Biochemist: The target is a biotin/lipoyl-containing protein from Bacilli, possibly just one domain of it.
Target sequence: MPKEIFMPKLSSTMEIGTLLQWFKEEGDSVEIGEPLFEIMTDKINIEVEAYDDGVFLKKYYEADDQIPVNAVIGYIGEANEQVPSEPPAQSDEASSEDSGTSSPSEPYVSTEAAP
The starting binder is an antibody Fv, numbered sequentially along each chain.
Starting VH and VL: VH: QVQLQESGPGLVKPSETLSLTCTVSGGSIRGSLVQWGWIRQPPGKGLEWIGSIFYNGSTFYNPSLKSRVTISVDTSKNQFSLKMNSMTAADTAVYYCARLPLNDYTSSGMENVNGFDYWGQGTLVTVSS VL: QSALTQPPSVSGAPGQRVAISCTGSSANIGAGSDVHWYQQLPRTAPKLLIYGNSNRASGVPDRFSGSQSGTSASLVITGLQPEDEADYFCQSEEDDGFIEVFGTGTKVTVL

Folding the sequences together gives this model.
Amino acid sequence: MPKEIFMPKLSSTMEIGTLLQWFKEEGDSVEIGEPLFEIMTDKINIEVEAYDDGVFLKKYYEADDQIPVNAVIGYIGEANEQVPSEPPAQSDEASSEDSGTSSPSEPYVSTEAAP
Amino acid sequence: QVQLQESGPGLVKPSETLSLTCTVSGGSIRGSLVQWGWIRQPPGKGLEWIGSIFYNGSTFYNPSLKSRVTISVDTSKNQFSLKMNSMTAADTAVYYCARLPLNDYTSSGMENVNGFDYWGQGTLVTVSS
Amino acid sequence: QSALTQPPSVSGAPGQRVAISCTGSSANIGAGSDVHWYQQLPRTAPKLLIYGNSNRASGVPDRFSGSQSGTSASLVITGLQPEDEADYFCQSEEDDGFIEVFGTGTKVTVL
């Protein structure tokens, strides 16, 4: 299953982060601990490392995009693994820790990976 | 298991500078999803946050102490440090270092967490007048 | 000094319920900042008890519960045990979550 890349929280009240740059491109190999992207808030800029190994399959955002905390911003997985063409809808998990109403096999639109 | 250990002198003269180091073991200080903090507690009194640092050197300080506090990080030694200038008797306290995570990756995704989850044992610093 | 206000002490007999208030302001709890709670046994470091208003840290018994409303928070201990005798501190944040603020502390005495 592909692994989600999230916009992290850098403070307890952060709601939005700005993507400054990606350090990887789609198709690149990624190892845990490598810098993956850089984000900015009004108080801090910081490089965010990868938490999964694999191939960088999809990025949904580009530099200067403002992105909500916990939004899915991309995917890491096996080469040619299918991922949604649009970022998954962010659910409100404040009152429920719904880790998905169904199994992680929820069908997604095909990735743009070449056949 | 992450462990934190404070080290430094237990006695400081008035007007001099306190210098403490926190050594992190059982895990890396390098990572964007965690802050590293200093908290103190005068004997018989409450907890006071001094400041926190990210691995990249970005720091945040208690406004009431900011003018005389410097926190730094040395990722090559897996350590972070506190300097506090112009010590007085009011600064006599147990000094703790602690970890402040902000996110936690799980098998089902990323969760937003916070709170100081690992603490050092604390070191008593006495300012003799 | 900015601090969250707690009662200096509360007490109860074994098996009873005690509640500890944590009063903040519009700058911290009222701004949507989470509240965390710590237990400090004598001569030990604080231990995280509750995080994110109501989540119990690993290994914390379910007789401990937290809640938040408006500019205040509460820690409730039900079924009070002798080992619950300790100091309890709340903690929240100011300035967009980058300034940490502790409560004044509450000594819980088990009678």
Every structure and every binding outcome we discuss comes from a prediction model, not from an experiment. The first step is VH p.Ser32Gln + VH p.Asn103Asp + VL p.Asp34Asn, in CDR-H1, CDR-H3 and CDR-L1. How does it compare with the parent, the running best?

Structural biologist: It is predicted to bind far worse, so the parent stays. Ser32 sits against the target's Ile46 and Val48 and hydrogen-bonds to Glu49 through both backbone and side chain; Gln32 keeps only contact with Glu49. Asn103 touches Pro8 and Lys9 of the target, and Asp103 holds neither. Asn34 loses a marginal touch on Ser12. The pose also moves, so the blame can't be divided among the three.

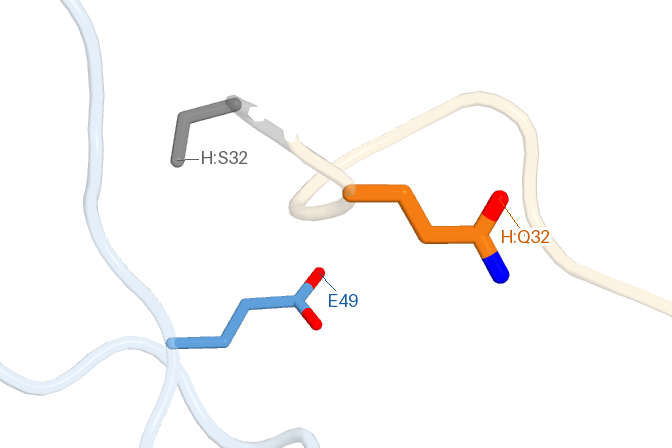
Close-up of VH p.Ser32Gln near the target's Glu49, with the old binder laid onto the new pose: old side chain gray, new one orange, target residues blue. In every panel, a dashed line is a polar contact in that particular model; only those that persist from model to model count as bonds in the text.

Biochemist: Next, VH p.Phe54Thr + VH p.Asn112Lys + VL p.Asp95Val, in CDR-H2, CDR-H3 and CDR-L3?

Structural biologist: Computed binding goes down sharply, and the parent is kept. Phe54 covers the target's Ile44 and Ile46, whereas Thr54 makes no lasting contact. Asn112 touches Lys9 and hydrogen-bonds to Asn70; Lys112 still touches Lys9 but brings a second positive charge beside it, which probably doesn't help. Val95 gives up a salt bridge with Lys43. The step doesn't separate these losses.

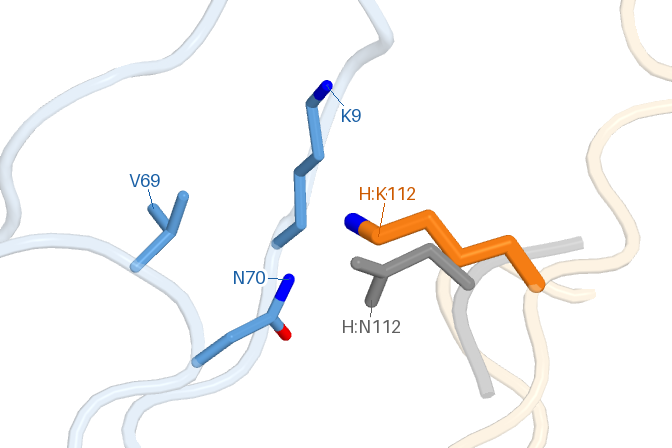
Close-up of VH p.Asn112Lys with the target's Lys9, Val69 and Asn70.

Biochemist: What about VH p.Asn103Gln alone, in CDR-H3?

Structural biologist: The modelled interface comes out about even, and the parent remains. Like Asn103, Gln103 rests on the target's Pro8 and Lys9 and hydrogen-bonds to the backbone of Lys9. It adds a hydrogen bond to Asn70, but Asn112 loses its own bond to that residue. The likely reading is a trade: a similar amide side chain does much the same job.

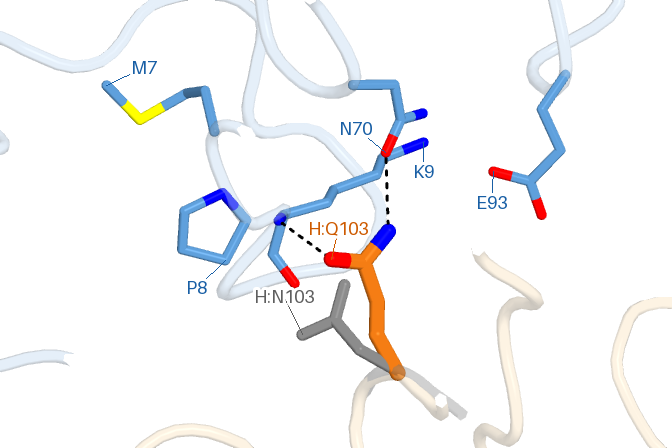
Close-up of VH p.Asn103Gln with the target's Met7, Pro8, Lys9, Asn70 and Glu93.

Biochemist: And VH p.Tyr55Trp, in CDR-H2?

Structural biologist: Predicted binding is essentially unchanged, so the parent holds. Tyr55 touches the target's Ile46 and hydrogen-bonds to the backbone of Glu47. Trp55 has no steady contact in a shifted pose, and Ser32 and Asn103 each lose a contact too. The contacts alone would suggest a loss, so they don't explain the result.

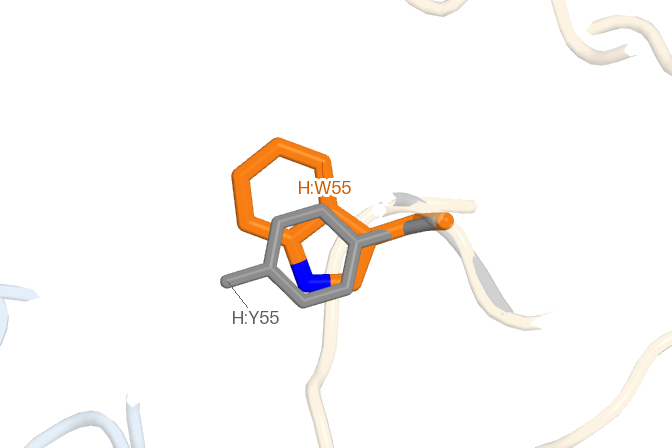
Close-up of VH p.Tyr55Trp, with the old binder laid onto the new pose and no target residue near enough to be drawn.

Biochemist: Now VH p.Leu33Val, in CDR-H1?

Structural biologist: It is predicted to weaken binding, and the parent stays. Leu33 nestles against the target's Pro8 and Tyr51; Val33 only grazes them, along with Lys9 and Leu10. The neighbouring Ser32 also loses its contacts with Ile46 and Val48 and its backbone hydrogen bond to Glu49. Valine's shorter side chain may simply fill less of this nonpolar patch.

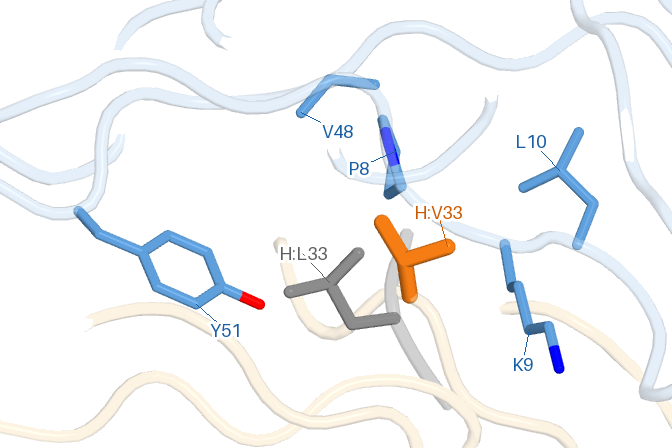
Close-up of VH p.Leu33Val with the target's Pro8, Lys9, Leu10, Val48 and Tyr51.

Biochemist: Consider VH p.Leu33Ile + VH p.Tyr55Phe + VH p.Ser108Ala, in CDR-H1, CDR-H2 and CDR-H3.

Structural biologist: Computed binding barely moves, and the parent is retained. Ile33 turns from Pro8 and Tyr51 to the target's Ile46. Phe55 keeps Tyr55's contact with Ile46 but, lacking the hydroxyl, loses the hydrogen bond to the backbone of Glu47. Residue 108 has no steady target contact in either form. The combination is tolerated, though it can't show what each edit does.

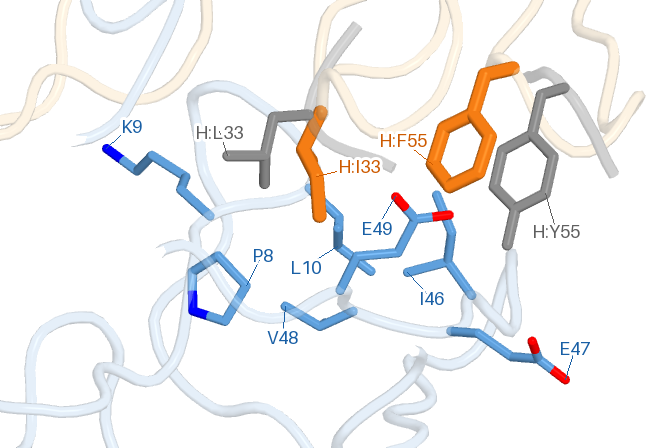
Close-up of VH p.Leu33Ile and VH p.Tyr55Phe with the target's Pro8, Lys9, Leu10, Ile46, Glu47, Val48 and Glu49.

Biochemist: Then VH p.Phe60Ile + VH p.Leu102Asn + VL p.Asp95Asn, in CDR-H2, CDR-H3 and CDR-L3?

Structural biologist: The modelled interface deteriorates, and the parent stands. Phe60 covers the target's Lys43 and Ile44, but Ile60 has no steady contact. Asn102 keeps Leu10, adding a hydrogen bond to its backbone, and lets go of Ser11. Asn95 swaps the salt bridge with Lys43 for an uncharged hydrogen bond. Less nonpolar cover is a plausible cause, but the edits came together.

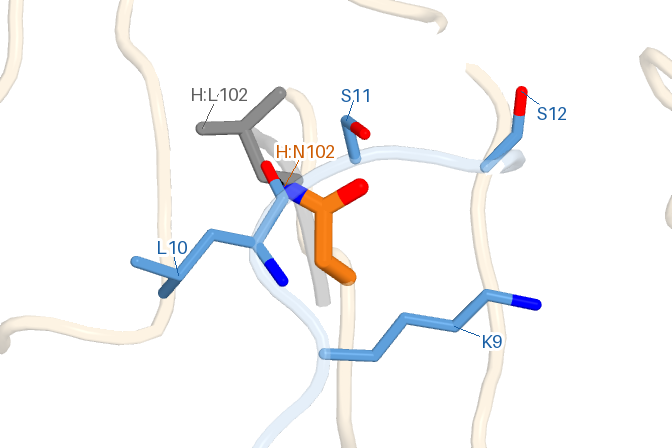
Close-up of VH p.Leu102Asn with the target's Lys9, Leu10, Ser11 and Ser12.

Biochemist: What does VH p.Leu33Ile do by itself?

Structural biologist: It is predicted to bind about as well as the parent, which stays in place. Ile33 again leaves Pro8 and Tyr51 for the target's Ile46. Ser32 loses its backbone hydrogen bond to Glu49, while Arg30 gains a salt bridge with that same residue. Those changes may offset one another. Isoleucine has one more carbon than valine, perhaps enough to keep a useful nonpolar contact.

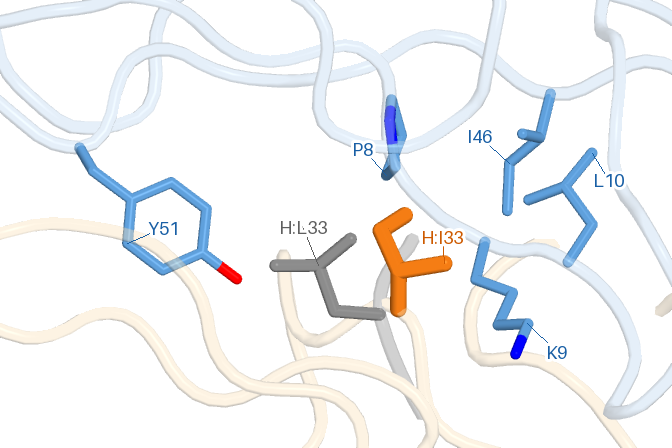
Close-up of VH p.Leu33Ile with the target's Pro8, Lys9, Leu10, Ile46 and Tyr51.

Biochemist: Next comes VH p.Met110Gln, in CDR-H3.

Structural biologist: No real change in computed binding, so the parent carries on. Met110 lies against the target's Phe6 and Pro8. Gln110 keeps Phe6, drops Pro8 and hydrogen-bonds to Asn70, a bond that Asn112 loses. The polar side chain seems to exchange some nonpolar contact for that hydrogen bond.

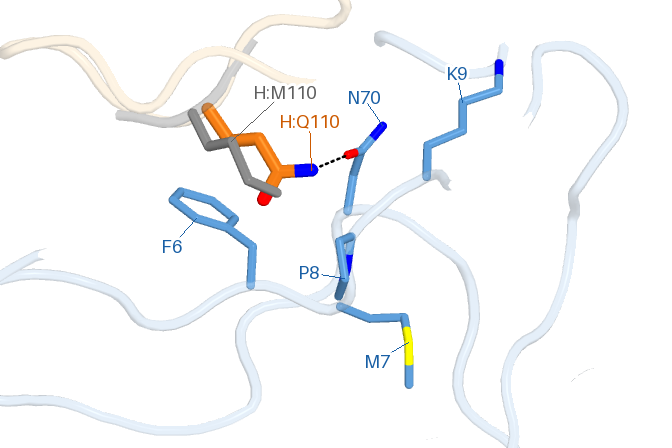
Close-up of VH p.Met110Gln with the target's Phe6, Met7, Pro8, Lys9 and Asn70, the old binder laid onto the new pose.

Biochemist: How does VH p.Gly31Lys fare, in CDR-H1?

Structural biologist: It is predicted to strengthen binding, and it becomes the new parent. Both Gly31 and Lys31 only skim the target's Glu49, but lysine brings a positive charge near a negative one, which may help. The pose shifts: Asp34 of VL gains contact with Ser12, including a backbone hydrogen bond, while Tyr55 of VH loses Ile46 and Glu47.

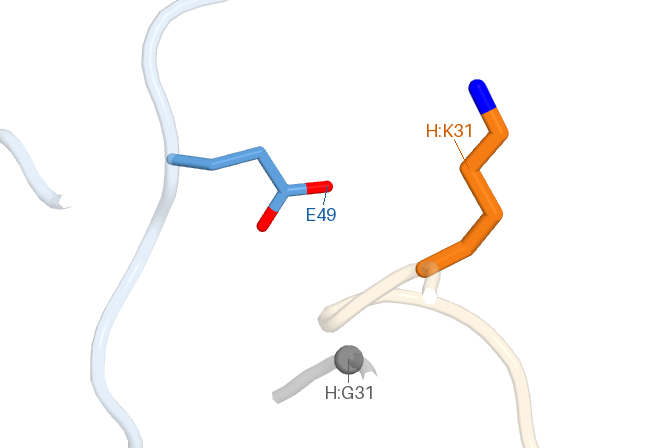
Close-up of VH p.Gly31Lys with the target's Glu49.

Biochemist: On that parent, take VH p.Leu33His + VH p.Gly109Tyr + VH p.Asp117Leu, the first in CDR-H1 and the others in CDR-H3.

Structural biologist: Computed binding drops a great deal, and the Lys31 parent is kept. Leu33 now touches the target's Pro8, Val48 and Tyr51; His33 keeps only Tyr51, with a hydrogen bond. Tyr109 gains Phe6 and Tyr51, while residue 117 has no steady contact before or after. VL Asp34 also loses Ser12. A polar ring may suit this nonpolar patch poorly, but that edit isn't isolated.

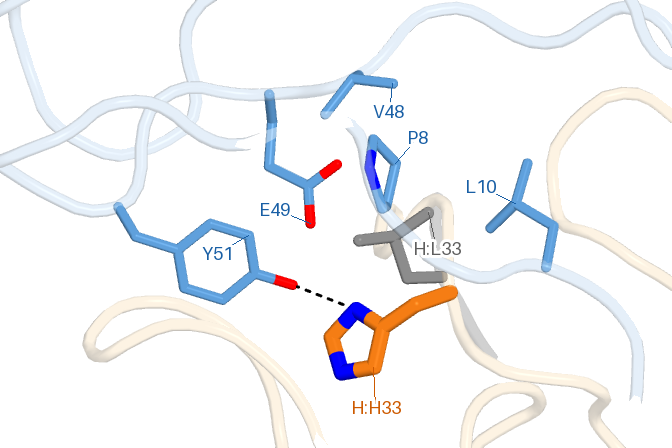
Close-up of VH p.Leu33His with the target's Pro8, Leu10, Val48, Glu49 and Tyr51.

Biochemist: Back to CDR-H1 with VH p.Ser32Ile, alone?

Structural biologist: It is predicted to bind far worse, and the parent stays. Ser32 touches the target's Ile46 and makes backbone and side-chain hydrogen bonds to Glu49. Ile32 presses on Val48 and Glu49 without either bond, and the pose shifts. A bulky nonpolar side chain beside a charged glutamate is the likely problem.

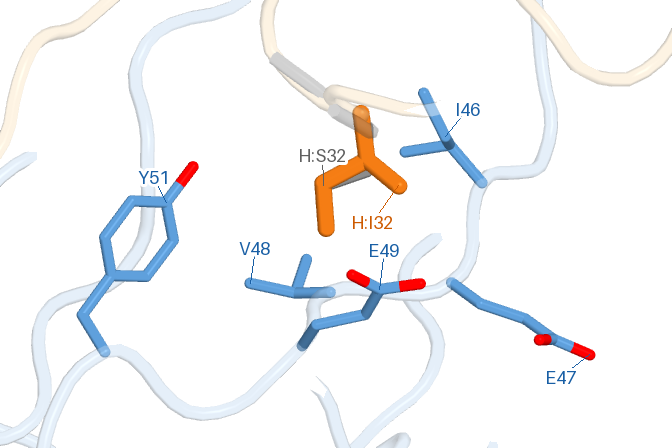
Close-up of VH p.Ser32Ile with the target's Ile46, Glu47, Val48, Glu49 and Tyr51.

Biochemist: And VH p.Phe54Val + VL p.Tyr51Arg + VL p.Ser58Lys, in CDR-H2, the VL framework and CDR-L2?

Structural biologist: The modelled interface is much worse, so the parent is unchanged. Phe54 covers the target's Ile44 and Ile46; the smaller Val54 just brushes them. Neither VL position has a steady target contact, before or after. Lost cover at position 54 is the visible direct change, but the VL edits could still contribute.

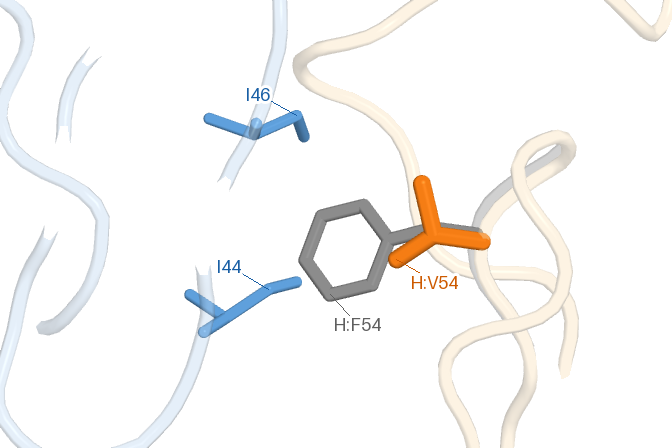
Close-up of VH p.Phe54Val with the target's Ile44 and Ile46.

Biochemist: Try VH p.Asp104Glu + VH p.Asn114Leu + VL p.Asp95Ser, two in CDR-H3 and one in CDR-L3.

Structural biologist: Computed binding goes up, and this triple becomes the parent. Asn114 merely grazes the target's Ser12, whereas Leu114 settles against Lys9 and Ser11, a plausible gain in nonpolar contact. Ser95 gives up the salt bridge with Lys43 and makes a backbone hydrogen bond to Thr13. Residue 104 has no steady contact either way. The gain belongs to the set, but that salt bridge is evidently not indispensable.

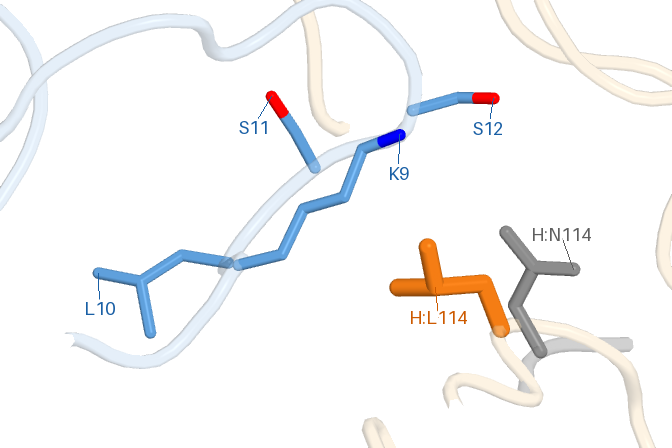
Close-up of VH p.Asn114Leu with the target's Lys9, Leu10, Ser11 and Ser12.

Biochemist: On top of those edits, VH p.Pro101Leu, in CDR-H3?

Structural biologist: It is predicted to bind better again, and becomes the parent. Neither Pro101 nor Leu101 has a steady target contact, so any effect must be indirect. The pose shifts, and Tyr55 regains the target's Ile46 and the backbone of Glu47, while Ser32 regains Val48. The contacts don't settle why this helps.

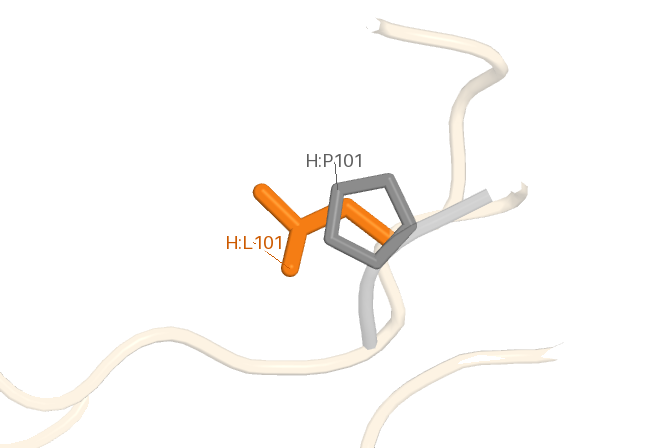
Close-up of VH p.Pro101Leu, with no target residue near enough to be drawn.

Biochemist: Now VH p.Ser32Trp + VH p.Leu114Thr + VL p.Gly97Ser, in CDR-H1, CDR-H3 and CDR-L3?

Structural biologist: Predicted binding falls heavily, and the parent remains. Trp32 spreads over the target's Pro8, Val48, Glu49 and Tyr51 but loses Ser32's hydrogen bonds to Glu49. Thr114 abandons Lys9 and Ser11, and Ser97 still grazes Ser11 but not Lys43. Trp32 may be too large here, though Thr114 could matter as well.

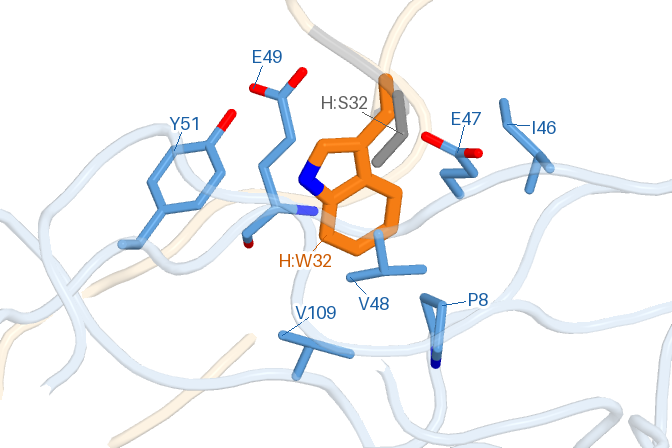
Close-up of VH p.Ser32Trp with the target's Pro8, Ile46, Glu47, Val48, Glu49, Tyr51 and Val109.

Biochemist: And VH p.Ser32Ala, on the same parent?

Structural biologist: It is predicted to bind about equally well, so the parent stays. Ala32 keeps the target's Ile46 and Val48 and the backbone hydrogen bond to Glu49, losing only the side-chain one. That bond seems to add little, while a small residue fits.

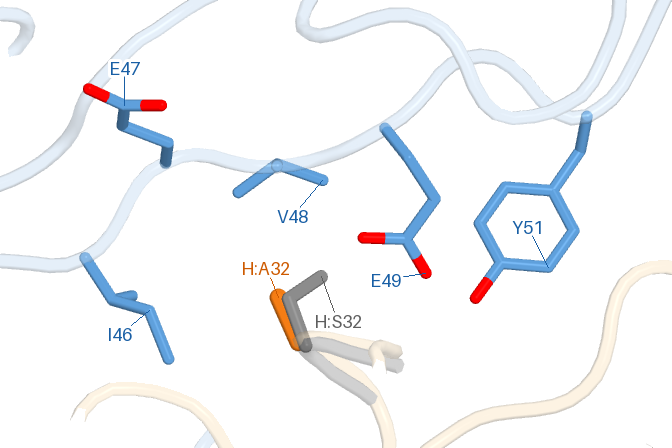
Close-up of VH p.Ser32Ala with the target's Ile46, Glu47, Val48, Glu49 and Tyr51.

Biochemist: Which design finishes as the overall best?

Structural biologist: The one that gained VH p.Pro101Leu. It also carries VH p.Gly31Lys + VH p.Asp104Glu + VH p.Asn114Leu + VL p.Asp95Ser, and is predicted to bind far better than the start.
Final VH and VL: VH: QVQLQESGPGLVKPSETLSLTCTVSGGSIRKSLVQWGWIRQPPGKGLEWIGSIFYNGSTFYNPSLKSRVTISVDTSKNQFSLKMNSMTAADTAVYYCARLLLNEYTSSGMENVLGFDYWGQGTLVTVSS VL: QSALTQPPSVSGAPGQRVAISCTGSSANIGAGSDVHWYQQLPRTAPKLLIYGNSNRASGVPDRFSGSQSGTSASLVITGLQPEDEADYFCQSEESDGFIEVFGTGTKVTVL

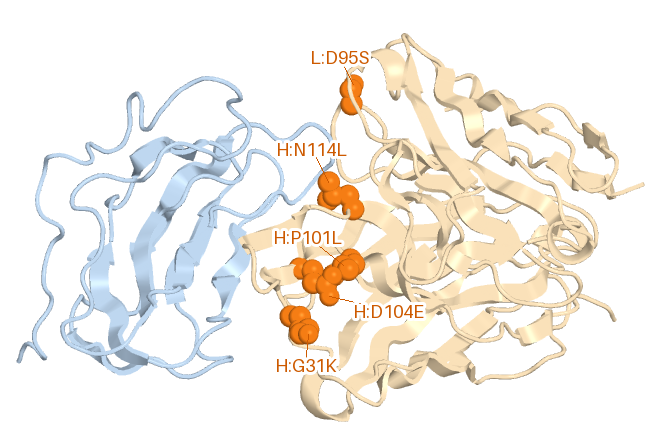
The whole final complex, target pale blue and binder pale orange, with side chains that differ from the start as orange spheres.

Biochemist: So what does this target want from a binder?

Structural biologist: The predictions favor nonpolar cover along the target's Ile44 and Ile46, with VH Phe54 and probably Phe60 supplying it; smaller replacements appear only in losing combinations. At VH 33, leucine or isoleucine is favored over valine, and histidine looks risky. VH 32 should stay small: serine and alanine are level, isoleucine alone is very costly, and glutamine and tryptophan fail in company.

Around Lys9, an amide at VH 103 works, whether asparagine or glutamine. Avoid adding positive charge at VH 112, with the caution that lysine was never tested there alone. Leucine at VH 114 looks useful, but also only in combination. Near Glu49, lysine at VH 31 is favored on its own.

VH 55 and 110 tolerate change, and VL 95 doesn't need its acid. Finally, VH 101 shows that a residue away from the target can still shift the prediction, for reasons the contacts leave open.